Nanobody design against a DUF488 family protein

The surface covered by this nanobody lies on a DUF488 family protein from Streptomyces morookaense. It takes in an arginine-rich strand near the N-terminus, a helical face with exposed hydrophobic side chains, and a nearby loop and helix bearing acidic residues.

Target sequence: MRTRPFRLRIGRRRTHQQPEEATVAQGQQVRARRVYEDPERGDGTRVLVDRIWPRGLSKEKAALDEWCKAVAPSTALRRWYGHDPEKFAEFGRRYRAELRDAEHTEALRHLRELAGKRTLTLLTSTRECEISAAAVLTDILGD

Starting nanobody: QVQLQESGGGLVQPGGSLRLSCAASGTIIRKFLVGWYRQAPGKERELVASILTRRATLYAESVEGRFTISRDNVKNTLYLQMNSLKPEDTAMYYCRDYFYNSWGQGTQVTVSS

Predicted structure:
Amino acid sequence: MRTRPFRLRIGRRRTHQQPEEATVAQGQQVRARRVYEDPERGDGTRVLVDRIWPRGLSKEKAALDEWCKAVAPSTALRRWYGHDPEKFAEFGRRYRAELRDAEHTEALRHLRELAGKRTLTLLTSTRECEISAAAVLTDILGD
Amino acid sequence: QVQLQESGGGLVQPGGSLRLSCAASGTIIRKFLVGWYRQAPGKERELVASILTRRATLYAESVEGRFTISRDNVKNTLYLQMNSLKPEDTAMYYCRDYFYNSWGQGTQVTVSS
């Protein structure tokens, strides 16, 4: 019952319940999901974007097409962020700056190519997927 | 760079409502990483509400349920709807765009006791 000075509000997610009805713009949609959720028909290309393999998850259950660890935020940035909602805006700014270096730029270009072919689902083990590095990537790639 | 200008502040009775607007010029205010801050006299500037991602918004607990952040892409404007206002909501309110690291000049909200 420690006070929480802020309330994180997550809008309703509809895509996992209606993948077929959400086929509009198939192959041009980028979204983020937790890697622990069951694969869905509409996921398209499934790419894990965490630096570290998710605890307790087999490769068979993950059903990944690719593990793109090169796009992940630096360890220092991830530790500073700690998935604190109050820090997410600044995390997003710093992560975008990291994405401009040579290693991240190439990884990001690769993700853009994948998104151009099929729906791209970015996967993360982060509990609050909506305030994850994957969420930042969906914003960037959805441009 | 983006130039931000707040409006819609004023004097209001406790329990009243105001809608703050933040107009952007020079470019479109970002869809995400935008928010409202406030600063009461003698206090530090504090976060009130922000749009983090398409589906994630963040509210200070003190305003949760009373305030609503939103934006209008056509008008290139960020809003803060403030309902059930209290004297402790009295402050200068600022909008911010984290992407451009830009602030507005502020608009005063005064809730009479």

All structures and effects on binding here are computed estimates, not measured results. Residues are numbered sequentially along each chain, not by an antibody scheme.

At the start, the binder's CDR2 and adjoining framework pair backbone to backbone with the target between Pro5 and Gly11. Binder Leu33 and Leu52 meet target Phe88, while CDR3 rests against target Ala89 and Arg96. Every mutation is in the binder, and each design is made from and compared with the baseline, the best design so far.

Q: With aspartate in place of Leu58, leucine in place of Tyr98 and asparagine in place of Phe99, is the design predicted to be a poorer binder than the baseline?

A: Yes, a much poorer one. Leu58 lies against target Phe6, Leu8, Pro85 and Glu86, while Tyr98 and Phe99 touch target Ala89 and Arg96, respectively. The mutant cannot be placed reliably. A carboxylate may suit that largely nonpolar patch badly, but any of the mutations could contribute.

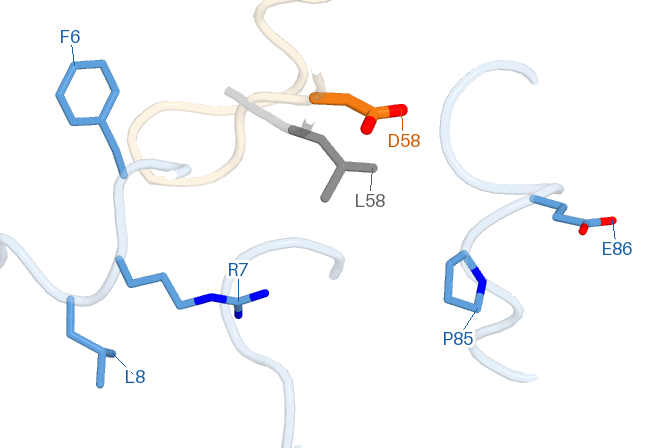
Aspartate in place of Leu58, with the old side chain gray, the new one orange, and target Phe6, Leu8, Pro85 and Glu86 blue. In every panel, a dashed line is a polar contact in that particular model; the text follows the consensus of the predictions, so the two can differ.

Q: Which label fits the predicted effect of threonine in place of Leu52: beneficial, detrimental or neutral?

A: Strongly detrimental. Leu52 rests on target Phe88, and with threonine no dependable binding arrangement emerges. The shorter, more polar side chain probably cannot cover the aromatic ring as leucine does.

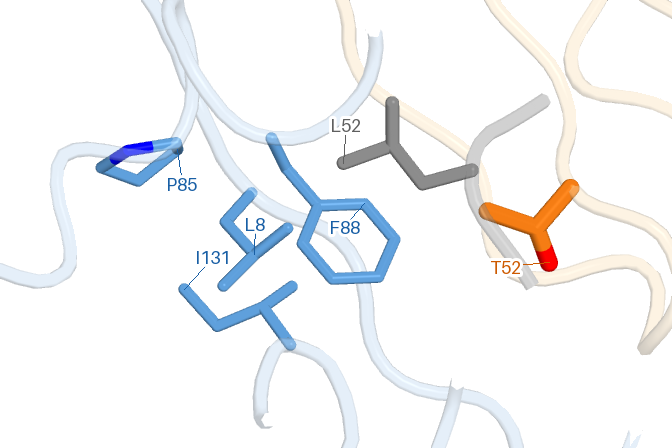
Threonine in place of Leu52, overlaid on the baseline's pose near target Leu8, Pro85, Phe88 and Ile131.

Q: With proline in place of Arg55 and aspartate in place of Tyr98, does predicted binding go down?

A: Yes, sharply. Arg55 hydrogen-bonds to the backbone of target Gly11 and forms a salt bridge with target Glu130. The mutant's contacts are uncertain. Proline could disturb the backbone pairing, and aspartate could be unwelcome beside target Ala89, but these effects are not separated.

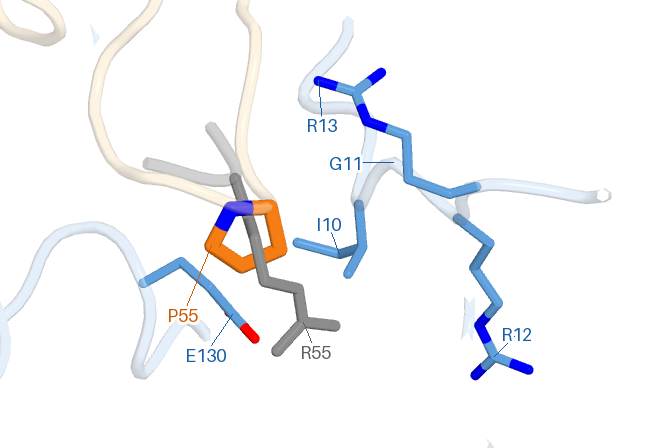
Proline in place of Arg55, near target Gly11, Arg13 and Glu130.

Q: Does arginine in place of Phe32 leave predicted binding intact?

A: No, it impairs it. Phe32 lies against target Asp139. Although arginine might seem a natural partner for that acid, the mutant has no trustworthy pose to support a salt bridge. The phenyl ring's fit may matter more than charge here.

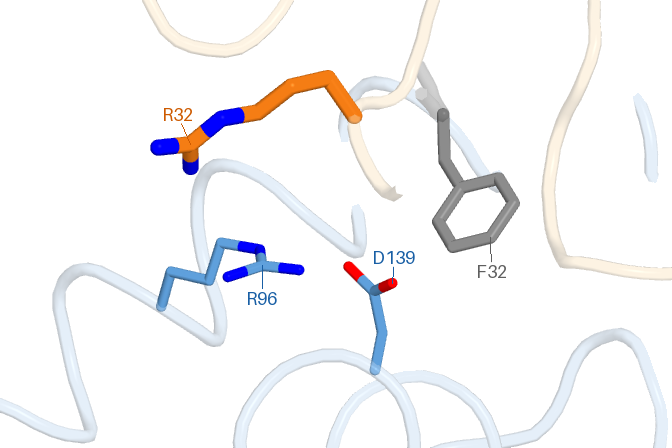
Arginine in place of Phe32, near target Arg96 and Asp139.

Q: Can a design with tryptophan in place of Phe32 and phenylalanine in place of Tyr98 be expected to out-bind the baseline?

A: No, it falls short. The original rings touch target Asp139 and Ala89, respectively, and where the new ones settle is unclear. Both positions stay aromatic, so the cost may come from added bulk at 32, the missing hydroxyl at 98, or both.

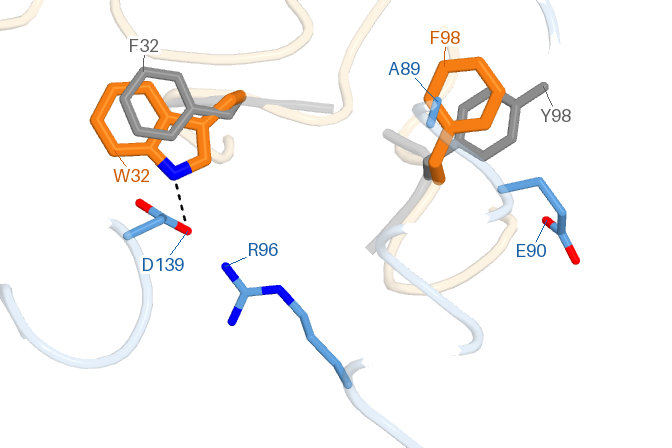
Phenylalanine in place of Tyr98 and tryptophan in place of Phe32, with target Ala89, Glu90, Arg96 and Asp139.

Q: What is the expected affinity change with valine in place of Leu33, phenylalanine in place of Leu58 and tyrosine in place of Phe99?

A: A large decrease. Leu33 covers target Phe88, Ala89 and Gly92, Leu58 spans the target's strand and helix, and Phe99 meets target Arg96. No convincing complex emerges for the mutant. Shrinking one side chain while enlarging the others may spoil the fit, though none can be singled out.

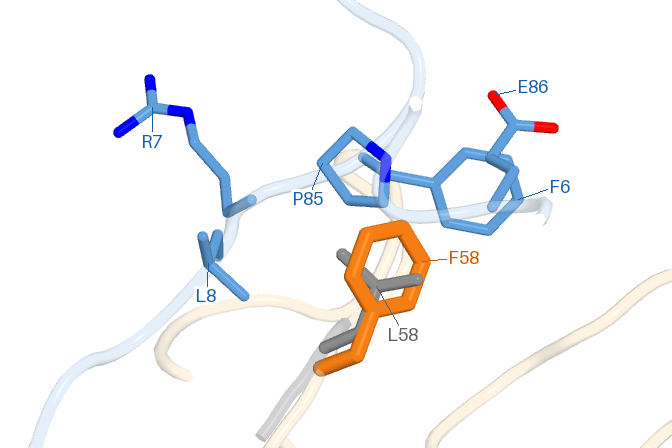
Phenylalanine in place of Leu58, overlaid on the baseline's pose near target Phe6, Leu8, Pro85 and Glu86.

Q: Is the design with leucine in place of Phe99 predicted to be a poorer binder than the baseline?

A: No, it is a better one, and it becomes the baseline. Phe99 lies against target Arg96, whereas leucine only grazes target Arg93 and Arg96. A salt bridge from binder Arg30 to target Asp143 also disappears. These contacts do not explain the gain.

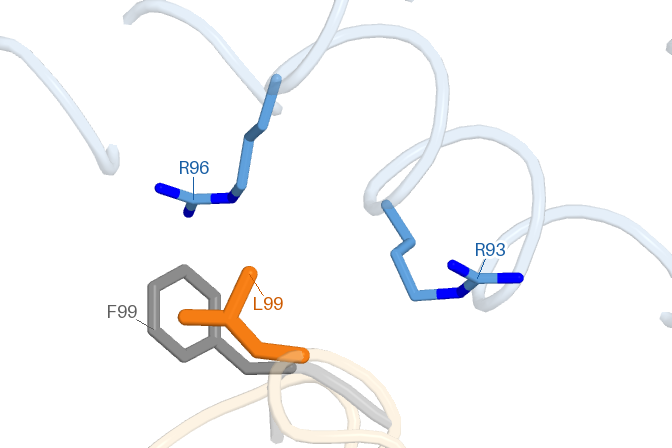
Leucine in place of Phe99, near target Arg93 and Arg96.

Q: Is valine in place of Thr53 predicted to be beneficial, detrimental or neutral?

A: Detrimental. Thr53 touches target Phe88 and Ala135 and hydrogen-bonds to the backbone of target Glu130. Valine keeps only the Ala135 contact. Binder Arg55 also loses its salt bridge to Glu130, and binder Leu33 its contact with target Gly92. Since valine is nearly threonine's shape, the missing hydroxyl is the likely cause.

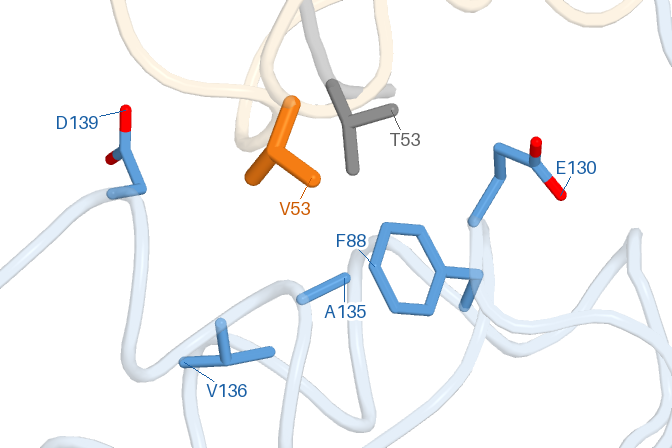
Valine in place of Thr53, near target Phe88, Glu130 and Ala135.

Q: With glutamate in place of Tyr59, does modelled binding go down?

A: No, it stays about level. Like tyrosine, glutamate pairs with the backbone of target Arg7 and lies against target Arg9. It adds a salt bridge to Arg9, and binder Glu64 gains one to Arg7. Such bridges may barely repay the cost of displacing water. The baseline keeps Tyr59.

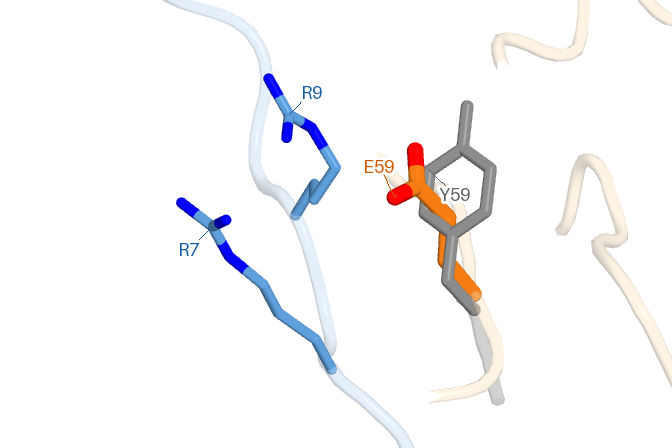
Glutamate in place of Tyr59, near target Arg7 and Arg9.

Q: Do isoleucine in place of Leu52 and phenylalanine in place of Tyr59 leave computed binding intact?

A: No, they impair it severely. Leu52 and Tyr59 rest on target Phe88 and Arg9, respectively, and the mutant finds no clear seat. Because position 59 tolerates glutamate, suspicion falls on isoleucine's different branching at 52, but that mutation is not tested alone.

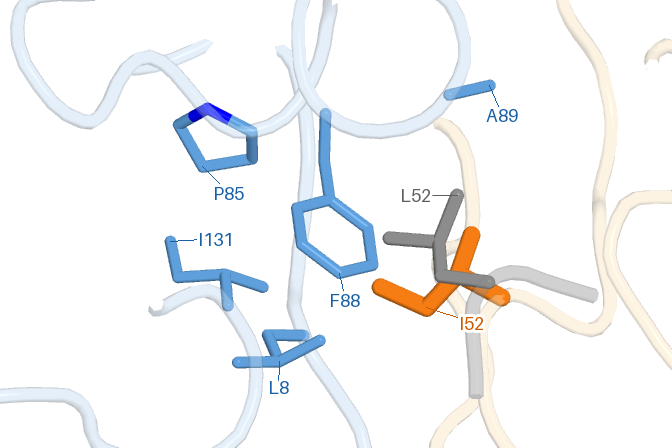
Isoleucine in place of Leu52, near target Leu8, Pro85, Phe88 and Ile131.

Q: Can a design with asparagine in place of Tyr98 and methionine in place of Leu99 be expected to out-bind the baseline?

A: No, it falls far short. Tyr98 covers target Ala89, while Leu99 only brushes target Arg93 and Arg96. The new contacts cannot be assigned with confidence. Losing the broad ring at 98 is a plausible cause, though methionine may contribute.

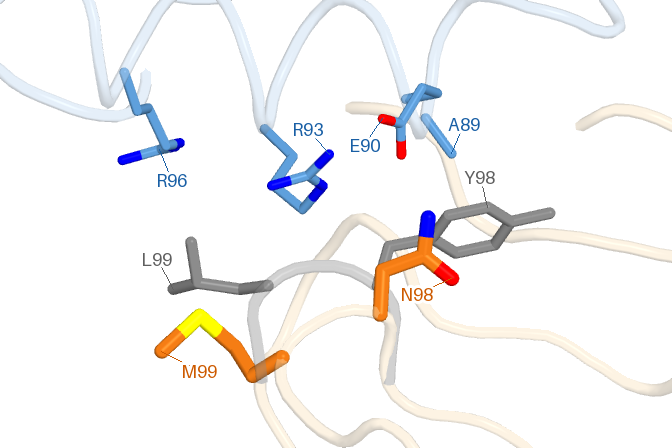
Asparagine in place of Tyr98 and methionine in place of Leu99, with target Ala89, Glu90, Arg93 and Arg96.

Q: What is the expected affinity change with leucine in place of Ala56 and arginine in place of Tyr98?

A: A large decrease. Ala56 lightly touches target Leu8, Arg9, Ile10, Glu130 and Ile131, and the mutant has no reliable placement. Leucine may crowd that space, while arginine may be a poor substitute for a ring over target Ala89. Either could account for the loss.

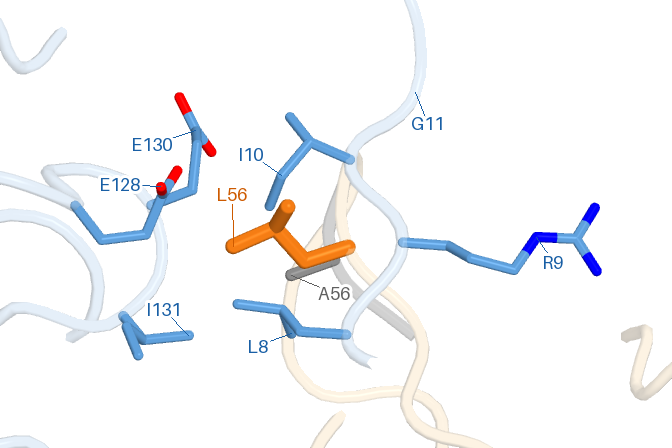
Leucine in place of Ala56, overlaid on the baseline's pose near target Leu8, Arg9, Ile10, Glu130 and Ile131.

Q: With threonine in place of Arg55 and tryptophan in place of Tyr98, is the design predicted to be a poorer binder?

A: No, it is a much better one, and both mutations enter the baseline. Tryptophan keeps the contact with target Ala89 and extends to Glu90. Threonine retains the backbone pairing with target Gly11 but gives up target Arg13 and Glu130. Binder Arg54 gains a salt bridge to target Asp139, and binder Leu99 settles against target Arg96. Wider coverage of the helix could help, as could removing a positive charge near Arg13.

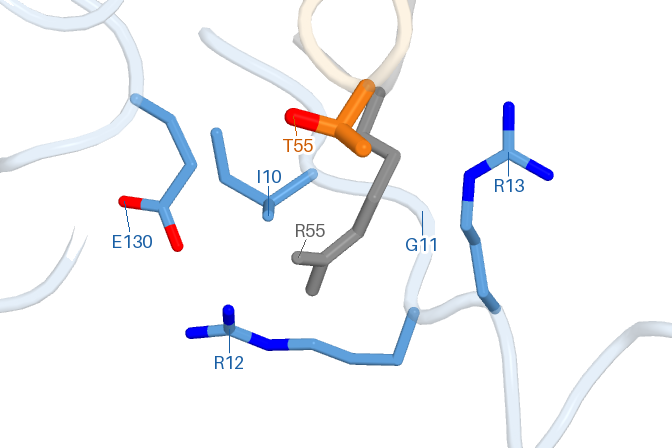
Threonine in place of Arg55, near target Gly11, Arg13 and Glu130.

Q: Which label fits the predicted effect of arginine in place of Thr55: beneficial, detrimental or neutral?

A: Neutral, so Thr55 stays. Arginine preserves the pairing with target Gly11 and regains its salt bridge to target Glu130, but also approaches the positive charge of target Arg13. These effects may cancel. The reversal points to Trp98 as the source of the previous gain.

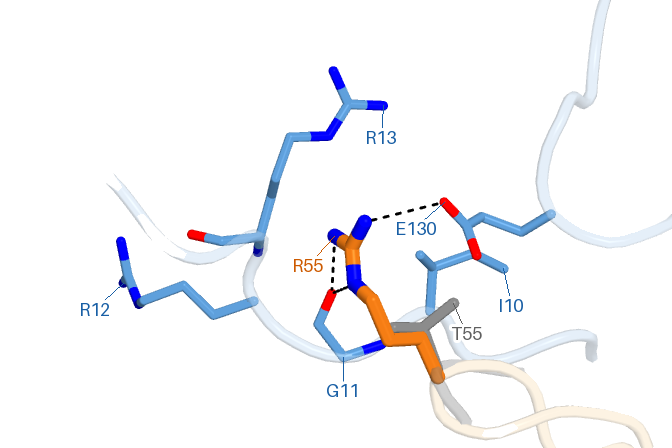
Arginine in place of Thr55, near target Gly11, Arg13 and Glu130.

Q: With glycine in place of Leu58, does predicted binding go down?

A: Yes, it does. Leucine sits against target Phe6, Leu8 and Pro85, whereas glycine only skims target Phe6, Arg7 and Leu8. Binder Ala60 also leaves Phe6, and binder Thr53 loses its hydrogen bond to target Glu130. Removing the side chain probably leaves a gap and loosens CDR2.

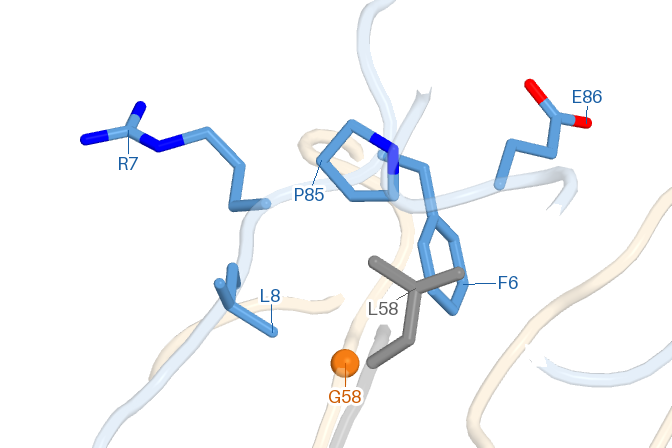
Glycine in place of Leu58, near target Phe6, Arg7, Leu8 and Pro85.

Q: Do leucine in place of Ile29, serine in place of Thr53 and arginine in place of Thr55 leave predicted binding intact?

A: Yes, and they improve it, so all are carried forward. Serine gives up threonine's contact with target Phe88, keeps the hydrogen bond to the backbone of target Glu130, and adds one to its side chain. Binder Arg55 and Ala56 also engage Glu130, although binder Arg54 loses its bridge to target Asp139. Position 29 makes no steady contact before or after. A richer network around Glu130 may explain the gain, but no single mutation can take the credit.

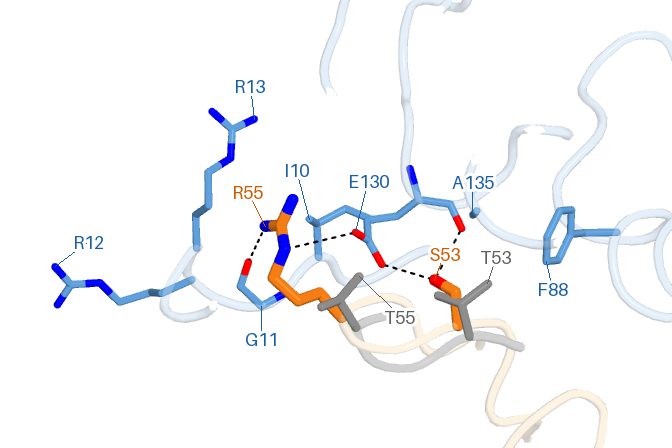
Arginine in place of Thr55 and serine in place of Thr53, with target Gly11, Arg13, Phe88 and Glu130.

Q: Can a design with serine in place of Arg55, proline in place of Thr57 and tryptophan in place of Leu58 be expected to out-bind the baseline?

A: No, it falls far short. Thr57 pairs with the backbone of target Arg9, and proline lacks the amide hydrogen that such pairing often uses. Tryptophan may overfill the space by target Phe6, and serine cannot form a salt bridge with target Glu130. With the mutant's position unresolved, these remain possibilities.

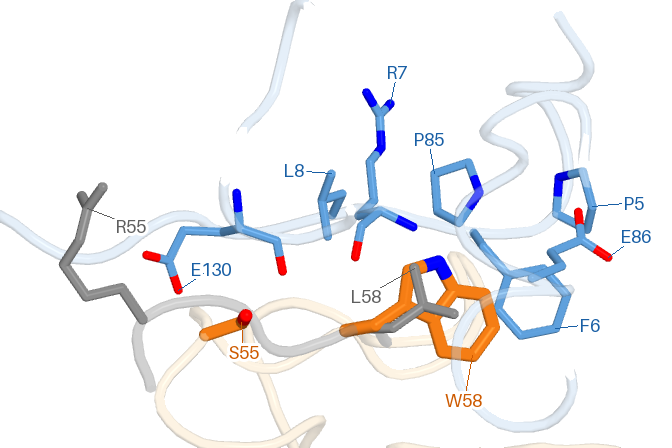
Serine in place of Arg55 and tryptophan in place of Leu58, overlaid on the baseline's pose with target Phe6, Leu8, Pro85 and Glu130.

Q: What is the expected affinity change with aspartate in place of Ser53 and tyrosine in place of Leu99?

A: A large decrease. Aspartate touches target Glu130 without serine's hydrogen bonds, and binder Arg55 loses its backbone hydrogen bond to Glu130 and its packing against target Arg13. Tyrosine still meets target Arg96, and binder Asn101 gains contact with target Arg93. Repulsion between the acids is a likely cause, though tyrosine may share the blame.

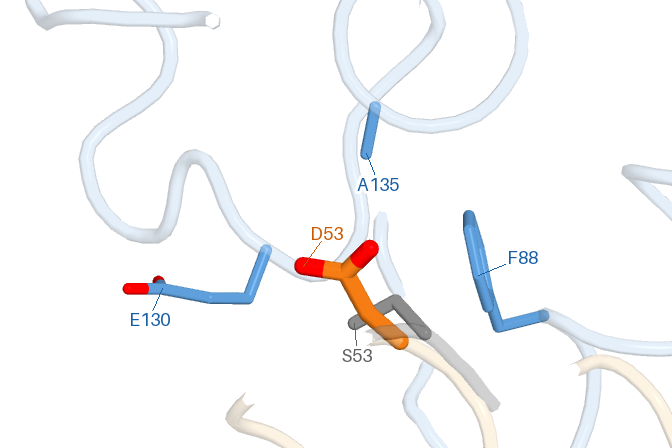
Aspartate in place of Ser53, near target Phe88, Glu130 and Ala135.

The best design overall has leucine in place of Ile29, serine in place of Thr53, tryptophan in place of Tyr98 and leucine in place of Phe99, with position 55 back at its original arginine. Its interface is modelled with confidence, and it is predicted to bind far better than the starting nanobody.

Final nanobody: QVQLQESGGGLVQPGGSLRLSCAASGTILRKFLVGWYRQAPGKERELVASILSRRATLYAESVEGRFTISRDNVKNTLYLQMNSLKPEDTAMYYCRDWLYNSWGQGTQVTVSS

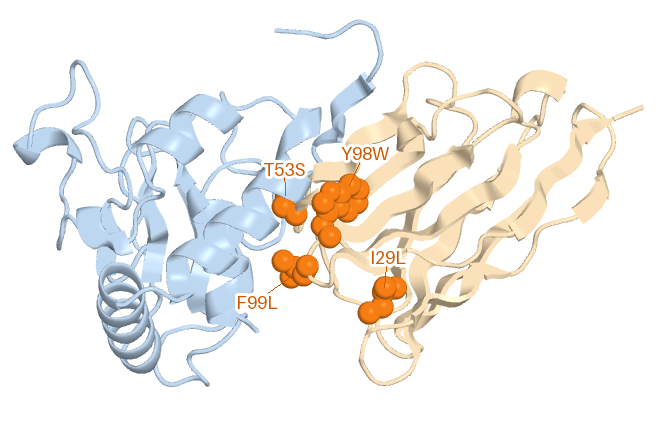
The whole final complex, with the target pale blue, the binder pale orange and the side chains that differ from the start as orange spheres.

Against this target, the predictions favor a binder that pairs with the N-terminal strand and its flanks through the backbone at positions 55, 57, 59 and 61. Side chains there have some freedom: arginine or threonine serves at 55, and tyrosine or glutamate at 59, so extra salt bridges need not pay. The hydrophobic surface around target Phe6, Leu8 and Phe88 is best served by binder leucines at 33, 52 and 58, with direct evidence from single mutations at 52 and 58.

Along the target's helical face, the predictions favor tryptophan at binder position 98 and leucine at 99. They also favor a small hydroxyl-bearing side chain at 53, facing target Glu130, and phenylalanine at 32, against target Asp139. The clearest things to avoid in the binder are threonine at 52, glycine at 58, valine at 53 and arginine at 32. Proline in the paired stretch, an acid at 53, added bulk at 56 or 58 and nonaromatic residues at 98 also look unfavorable, although they appear only alongside other mutations.